# Shaping an antibody against an AsnC/Lrp ligand-binding domain

An arginine on one of the target's helices sits among the antibody's loops, touching two aromatic side chains and lying close to another positive charge. The target is an AsnC/Lrp transcription regulator ligand-binding domain protein from the Streptomyces violaceusniger group. Every structure and binding effect described here is a computational prediction, with nothing measured.

Target sequence: MIHAVVLISVRDESAIGAVARRVETSVHVNYVQAVRGSYNVMALVNVASHAELAFLTGIECERTEGVKDIVTHIVSCSLEGCACEPELGWLFRD

Starting antibody Fv: VH: EVQLVESGGGLVQPGGSLRLSCAASGYNINYFKINWVRQAPGKGLEWVGDIFIFFGFTNYNQNFKDRFTISRDKSKNTAYLQMNSLRAEDTAVYYCARMYRNKNGRRLAMYWGQGTLVTVSS VL: DIQMTQSPSSLSASVGDRVTITCRASESVGDDLFVTLNWFQQKPGKAPKLLIYSASKLKSGVPSRFSGSGSGTDFTLTISSLQPEDFATYYCHQDWSIDEAFGQGTKVEIK

Backbone model:
């Protein structure tokens, strides 16, 4: 399993809510938050492979209406935070 | 079980500063947004701001953005609200809350702390 | 940012009454597919409790006498048969925009 954070910028700030909710529909996306700054939407994703990550970012996210740009940061499973919280166990089904 | 505990409230003079803490137990808050919400005596709820713990991304209610700072310590499972240049109208109970939406918006898990009272008075 | 206005500011009702509270947003808090409008209940000295999310979805453990409806800018919370434990203050809340917002609250009092 690969955990990543996908940072998304939008063309128009009025689209943040819509972009966030559409990105959230992906089966690979576990959490989405609107943020302020150079990026506007942050998505926590969980994929089985780098190929799935490329599909998520290149097809599902970049082709969402209103998306301007995407940056991806892979989260290492060596972080102590890789353990899921009890309430998130069903979000990270293994 | 999941608990959020606010601390650090108290009596402070106008112009003073105070740092509130929101400590979480029973879960790791690194993958969640933590919100600060306040309520002045006899008044409604007012959103102050939030933080996504893992990367430290913050959003602020514009009324507070120049006086309040939200931060975190991932190793302590704790979020902070630093309040500067305090005024009498900042007197309120301050809550921290975890608000998130699962996939497809099917469930919103909401956990609130008990609140901590901040009194700004001469 | 999006302002949320509740109506009425307060009301008096008897046990068994049907209660309706409205919330109006200054801008849409959703689109054709999604809405992020929530309802909270707060009793004196207690933290708020989530009742309804996504305008109409009942949080687990909340009694079915609570219901929510609406879209766009206009939303309604309904209590079909008011119970003694329902005397509280109710808030609408939006998290569609970056700057979240609560309504000013509606206090439901015993007549």
């Amino acid at each position: 399993m690969i955990h990543a954070v996908v940072l998304i910028s939008v063309r128009d700030e009025s689209a943040i809510g819509a972009v966030a909710r559409r990105v959230e529909t992906s089966v690979h996306v576990n959490y989405v938050q609107a943020v302020r700054g150079s990026y506007n939407v942050m998505a926590l994703v969980n994929v089985a492979s780098h190929a799935e990550l490329a599909f998520l970012t290149g097809i599902e996210c970049e082709r969402t209406e209103g998306v301007k740009d995407i940056v991806t940061h892979i989260v290492s499973c060596s972080l102590e935070g890789c353990a899921c919280e009890p309430e998130l166990g069903w979000l990270f089904r293994d | 079980e999941v608990q959020l505990v606010e601390s650090g409230g108290g009596l402070v003079q106008p112009g003073g500063s105070l740092r509130l803490s929101c400590a979480a137990s029973g879960y790791n808050i690194n993958y969640f947004k933590i919100n600060w919400v306040r309520q002045a005596p006899g008044k409604g709820l007012e959103w102050v701001g939030d933080i996504f713990i893992f990367f430290g991304f913050t959003n602020y209610n514009q009324n507070f953005k120049d006086r309040f700072t939200i931060s975190r310590d991932k190793s302590k499972n704790t979020a902070y609200l630093q309040m500067n240049s305090l005024r009498a109208e900042d007197t309120a109970v301050y809550y921290c809350a975890r608000m998130y939406r699962n996939k497809n918006g099917r469930r919103l898990a909401m956990y609130w702390g008990q609140g901590t009272l901040v009194t700004v008075s001469s | 940012d999006i302002q949320m206005t509740q109506s009425p500011s307060s009301l008096s009702a008897s046990v068994g009454d049907r209660v309706t509270i409205t919330c109006r947003a200054s801008e849409s808090v959703g689109d054709d597919l999604f809405v992020t409008l929530n309802w909270f209940q707060q009793k004196p000295g207690k933290a708020p409790k989530l009742l309804i999310y996504s305008a109409s979805k009942l949080k687990s453990g909340v009694p079915s006498r609570f219901s929510g409806s609406g879209s766009g800018t206009d939303f309604t919370l309904t209590i079909s048969s008011l119970q003694p434990e329902d005397f509280a203050t109710y808030y609408c809340h939006q998290d569609w925009s970056i700057d979240e917002a609560f309504g000013q609250g509606t206090k439901v009092e015993i007549k």

Numbering is sequential along each chain. The arginine is target R21, and the site also includes neighbouring R22, loop residue R36 and a strand surface bearing Y31, Q33, M42 and L44. Each variant is compared with the parent sequence, the best design so far.

## Variant 1

Is the interaction likely to be reinforced by three heavy-chain swaps: N to A at position 28, R to I at 98 and Y to F at 111? No, it is likely left as is.

Position 28 gives up a faint contact with target E80, and position 98 has no steady contact either way. Heavy-chain F111 and N102 reach target L91 and F92, respectively, without evident benefit. The parent sequence stays.

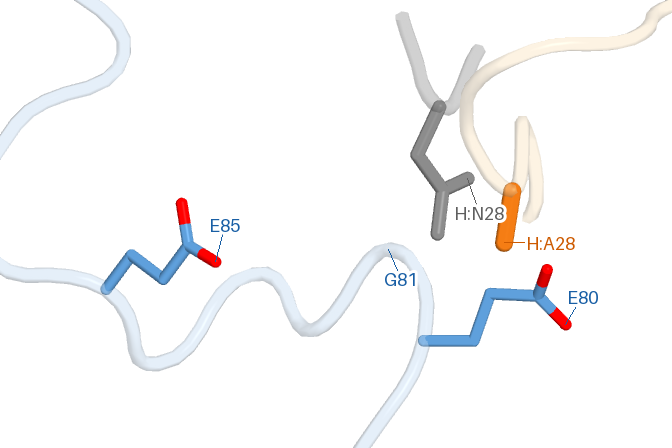
Heavy-chain N to A at position 28 near target E80, G81 and E85, with the old side chain gray, the new one orange and target residues blue. Throughout, dashed lines are the polar contacts of just the one model drawn; the discussion ignores those that don't recur across predictions.

## Variant 2

True or false: F to N at heavy-chain position 52, with T to D at light-chain position 36, changes binding very little. False; predicted binding improves.

Heavy-chain F52 lay against target Y31, Q33 and M42, whereas asparagine hydrogen-bonds to Q33. Light-chain T36 only grazed target R21, whereas aspartate forms a salt bridge with it. Both swaps supply a matching polar partner, so either could explain the gain. This becomes the parent sequence.

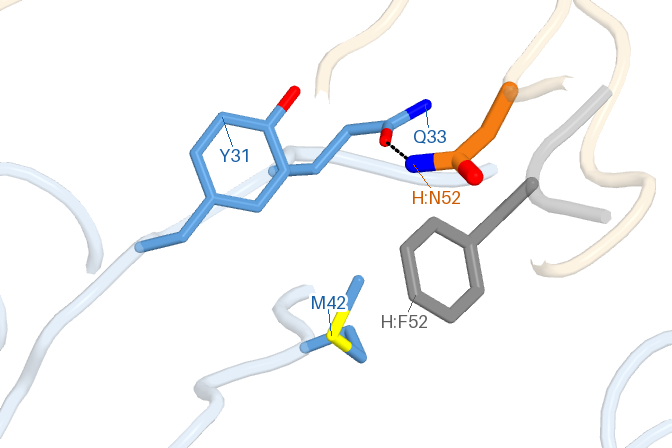
Heavy-chain F to N at position 52, with target Y31, Q33 and M42.

## Variant 3

How would Y to K at heavy-chain position 31, with D to Y at light-chain position 36, change engagement with the target? It greatly weakens modelled engagement.

The lysine replaces glancing contacts with hydrogen bonds to target N30 and the backbone of L91 and R93. The new tyrosine still touches target R21 and hydrogen-bonds to E24, but cannot form the salt bridge. Losing that charge pair may outweigh the new bonds, though a lysine beside greasy target L44 could also be costly. Both swaps are dropped.

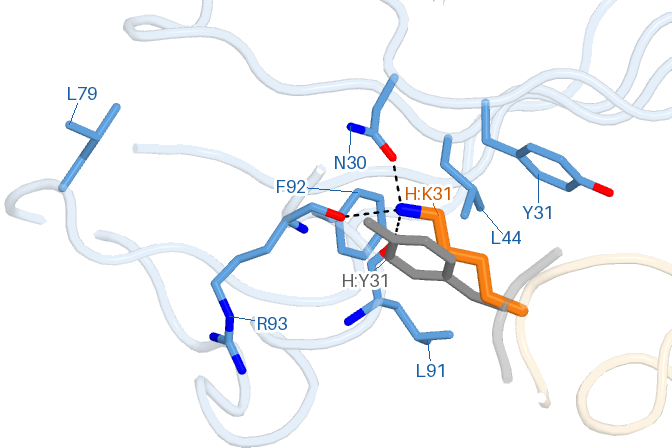
Heavy-chain Y to K at position 31, with target residues including N30, Y31, L44, L91 and R93.

## Variant 4

Do heavy-chain Y to I at position 31 and F to Y at 32, plus light-chain L to D at 33, make a weaker or stronger partner? Stronger, the prediction suggests.

In the heavy-chain CDR-H1 loop, I31 settles against target L44 and L79, while Y32 keeps the ring contact with target Y31. Light-chain D33 turns a marginal contact with target R22 into a salt bridge. Hydrophobic fit and charge pairing may both help, and all three swaps enter the parent sequence.

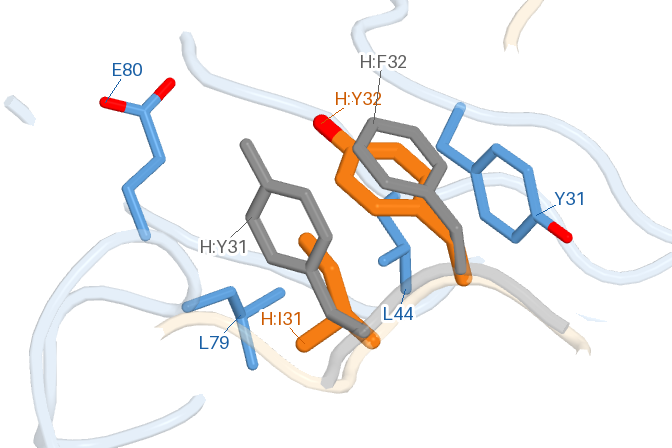
Heavy-chain Y to I at position 31 and F to Y at 32, with target Y31, L44, L79 and E80.

## Variant 5

Is predicted binding worse or better with D to E at light-chain position 33? Neither; it is essentially unchanged.

The longer acid still pairs with target R22, suggesting that either length serves here. Two heavy-chain contacts, with target L79 and the V27 backbone, disappear at no clear cost. The parent sequence keeps aspartate.

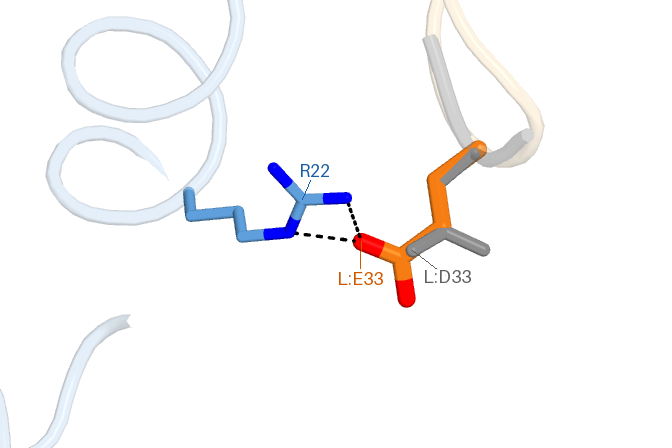
Light-chain D to E at position 33, with target R22.

## Variant 6

Are F to H at heavy-chain position 57 and I to N at light-chain position 98 likely to reinforce the interaction? No, it is likely to be badly undermined.

Heavy-chain F57 covered target V35 and M42, and light-chain I98 nestled against I16, A34, V35 and R36. The variant cannot be placed reliably on the target, so its contacts are unknown. Making two hydrophobic contacts polar at once is a plausible cause. Neither swap is kept.

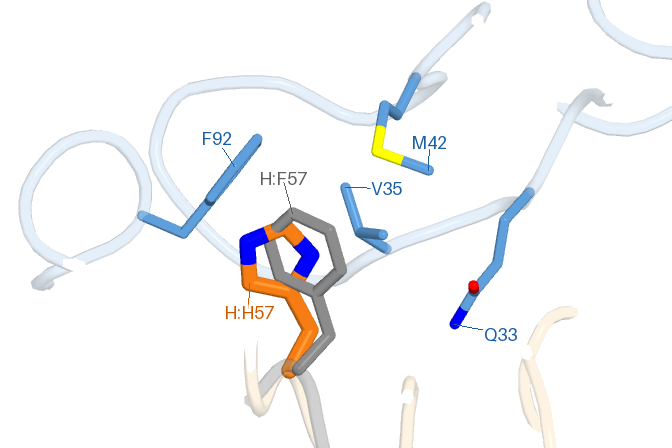
Heavy-chain F to H at position 57, overlaid on the parent's pose, with target Q33, V35, M42 and F92.

## Variant 7

True or false: F to L at heavy-chain position 54, with D to H at light-chain position 95, changes binding very little. True, according to the prediction.

The phenylalanine rested on target C84, while leucine only brushes L79 and C82. Position 95 loses a backbone hydrogen bond to target R21, and the antibody shifts. Neither original contact seems essential, but the parent sequence stands.

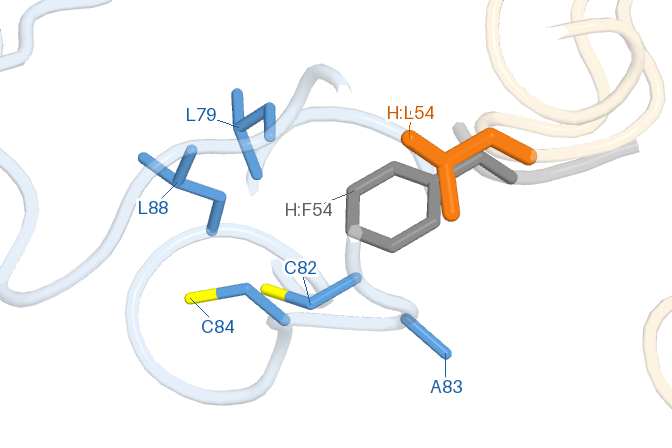
Heavy-chain F to L at position 54, with target residues including L79, C82 and C84.

## Variant 8

How would S to G at light-chain position 97 change engagement? It strengthens computed engagement.

Serine made no steady contact, and glycine only skims target I16, G17 and A34, so contacts do not explain the gain. Glycine's small size and backbone freedom may help seat its light-chain CDR-L3 neighbours, W96 and I98. This lone swap joins the parent sequence.

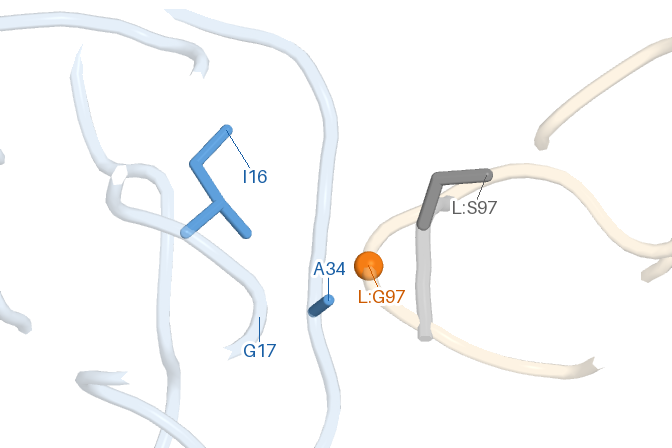
Light-chain S to G at position 97, with target I16, G17 and A34.

## Variant 9

Is a variant with heavy-chain K to H at position 33, R to Y at 101 and L to Y at 108 a weaker or stronger partner? Weaker, it appears from the model.

Histidine hydrogen-bonds to target Y31 but loses the lysine's contact with Q33. Heavy-chain R101 lay along target R21 and E24, while tyrosine scarcely reaches E24. Position 108 stays out of contact, and the pose moves. Relieving the like-charge pairing with R21 may not repay the lost packing. The swaps are discarded.

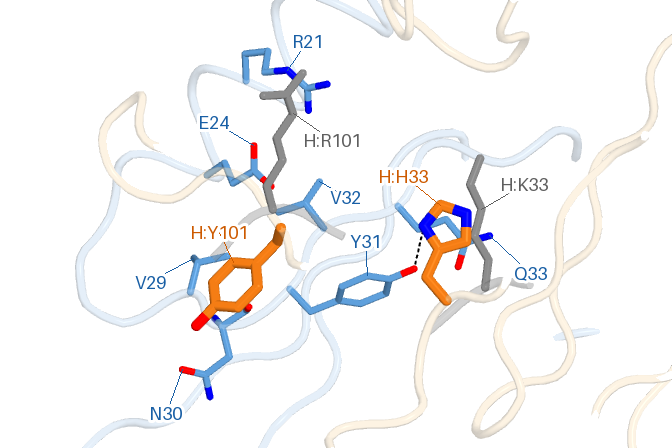
Heavy-chain R to Y at position 101 and K to H at 33, with target residues including R21, E24, Y31 and Q33.

## Variant 10

Is binding worse or better with heavy-chain F to N at position 55, F to L at 57 and Y to W at 111? It is predicted to be worse.

Heavy-chain F55 covered target V5, M42 and L44, whereas asparagine hydrogen-bonds to Q33. Leucine at 57 keeps target V35 and reaches Q33 and F92, but loses M42. Position 111 has no steady contact. The shifted pose adds polar bonds, which probably fail to compensate for the lost hydrophobic cover. The parent sequence is retained.

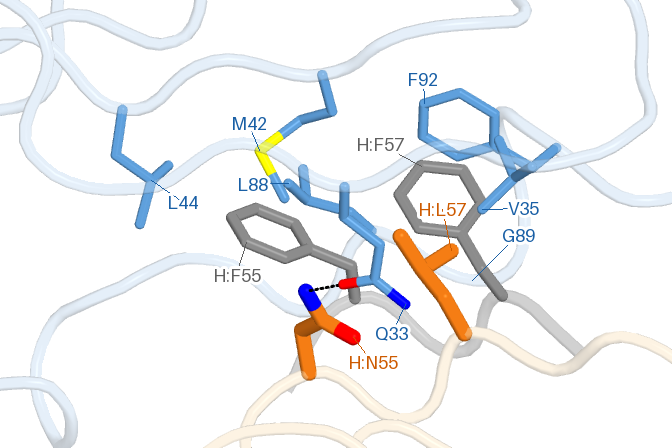
Heavy-chain F to N at position 55 and F to L at 57, with target residues including Q33, V35, M42 and L44.

## Variant 11

Is the interaction likely to be reinforced by I to L at light-chain position 98? No, it is likely to stay much the same.

Leucine meets target I16, A34, V35 and R36, just as isoleucine does. This spot seems to accept either branching pattern, and isoleucine stays.

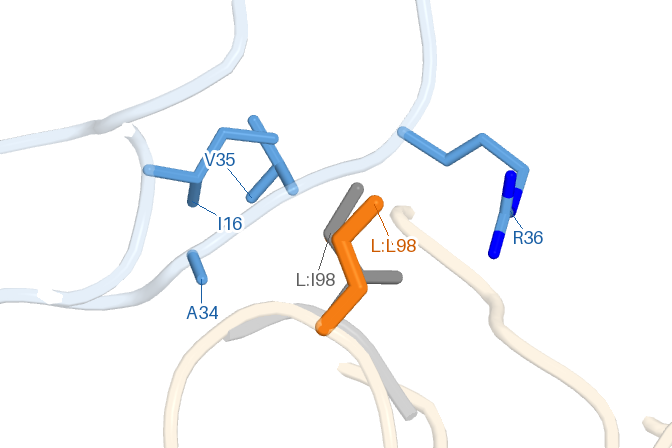
Light-chain I to L at position 98, with target I16, A34, V35 and R36.

## Variant 12

True or false: N to R at heavy-chain position 59, with W to Y at light-chain position 96, changes binding very little. False; predicted binding deteriorates sharply.

Arginine presses against target A34, V35 and R36, where asparagine made only light contact, bringing two positive charges together. Tyrosine keeps tryptophan's contacts with target G17, A18 and R21 and adds hydrogen bonds to the helix backbone. However, the antibody shifts and both salt bridges to target R22 break, which may explain the decline. Both swaps are rejected.

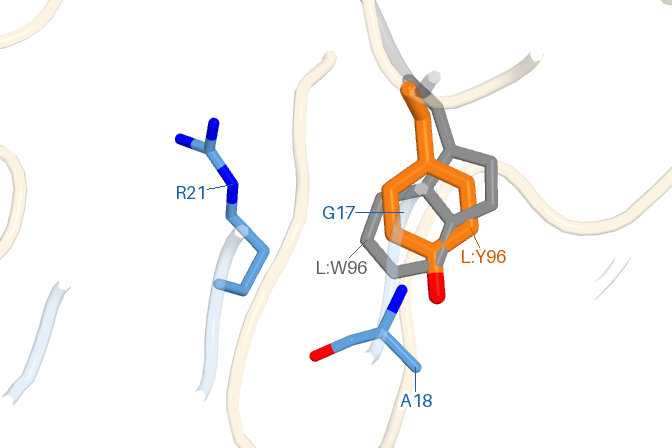
Light-chain W to Y at position 96, with target G17, A18 and R21.

## Variant 13

How would heavy-chain G to R at position 26, F to L at 54 and K to W at 103 change engagement? They weaken it in the prediction.

Position 26 stays clear of the target, and position 54 goes from no steady contact to glancing ones. Tryptophan still touches target V27 but loses the lysine's hydrogen bonds to N30 and the V27 backbone, and the pose shifts. Since leucine at 54 was tolerated earlier, the lysine's loss is the likelier cause. The parent sequence is unchanged.

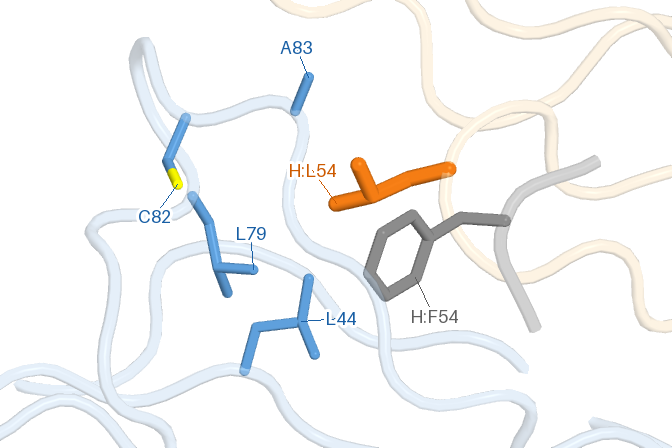
Heavy-chain F to L at position 54, with target L44, L79, C82 and A83.

## Variant 14

Do N to K at heavy-chain position 30 and I to L at light-chain position 98 make a weaker or stronger partner? Apparently neither, as modelled.

Position 30 has no lasting contact with either residue, and leucine again reproduces isoleucine's packing. Neither swap is carried forward.

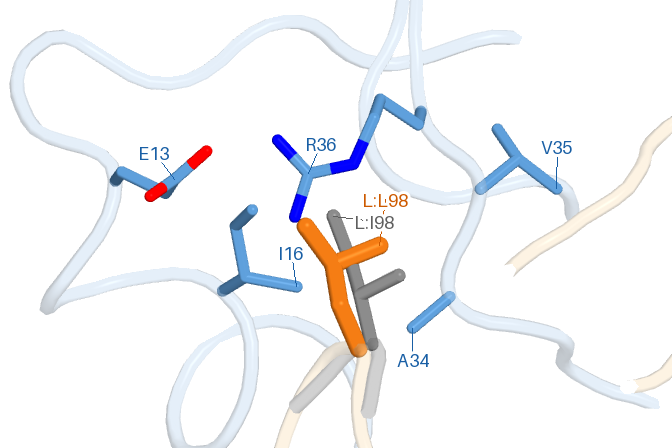
Light-chain I to L at position 98, with target E13, I16, A34, V35 and R36.

## Variant 15

Is binding worse or better with K to H at light-chain position 59? Neither; the prediction is about the same.

This CDR-L2 position makes no steady target contact before or after, which probably explains the indifference. Lysine stays.

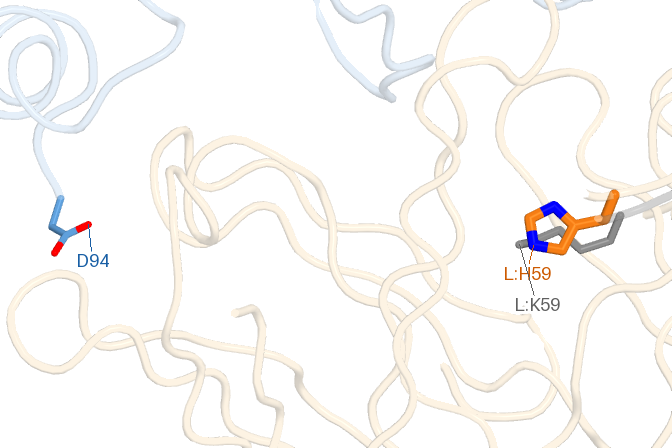
Light-chain K to H at position 59, with target D94.

## What this target wants

The best design is variant 8, which carries heavy-chain I31, Y32 and N52 and light-chain D33, D36 and G97. Its predicted binding is far better than the starting antibody's, with moderate confidence in the modelled interface.

Final sequence: VH: EVQLVESGGGLVQPGGSLRLSCAASGYNINIYKINWVRQAPGKGLEWVGDINIFFGFTNYNQNFKDRFTISRDKSKNTAYLQMNSLRAEDTAVYYCARMYRNKNGRRLAMYWGQGTLVTVSS VL: DIQMTQSPSSLSASVGDRVTITCRASESVGDDDFVDLNWFQQKPGKAPKLLIYSASKLKSGVPSRFSGSGSGTDFTLTISSLQPEDFATYYCHQDWGIDEAFGQGTKVEIK

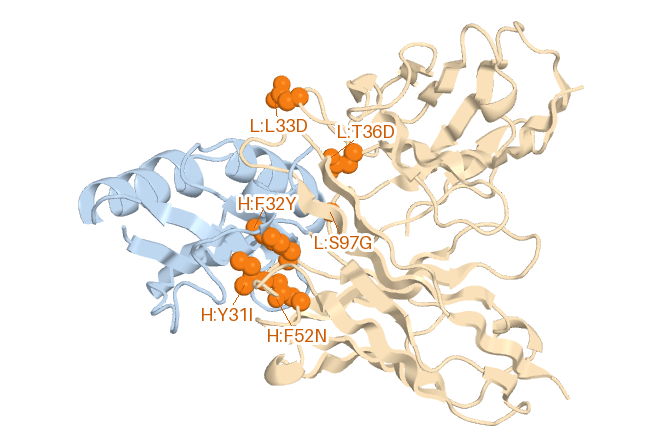
The final complex, with the target pale blue, the antibody pale orange and side chains that differ from the start as orange spheres.

The predictions favor light-chain acids facing the target's arginines: D36 for R21, D31 and either D or E at 33 for R22, and D99 for R36. They also favor light-chain W96 against the helix, glycine at 97, and isoleucine or leucine at 98.

On the heavy chain, they favor hydrophobic I31, F55 and F57 over target V5, V35, M42 and L44, with Y32 against target Y31. Heavy-chain K33 and N52 meet target Q33, R101 lies along R21 and E24, and K103 bonds to V27 and N30. Most of these preferences rest on grouped swaps or modelled contacts, so individual contributions remain uncertain.

The predictions argue against breaking the salt bridges, making the hydrophobic contacts polar or crowding target R36 with another arginine. New hydrogen bonds did not rescue the variants that did these things and could still be placed on the target.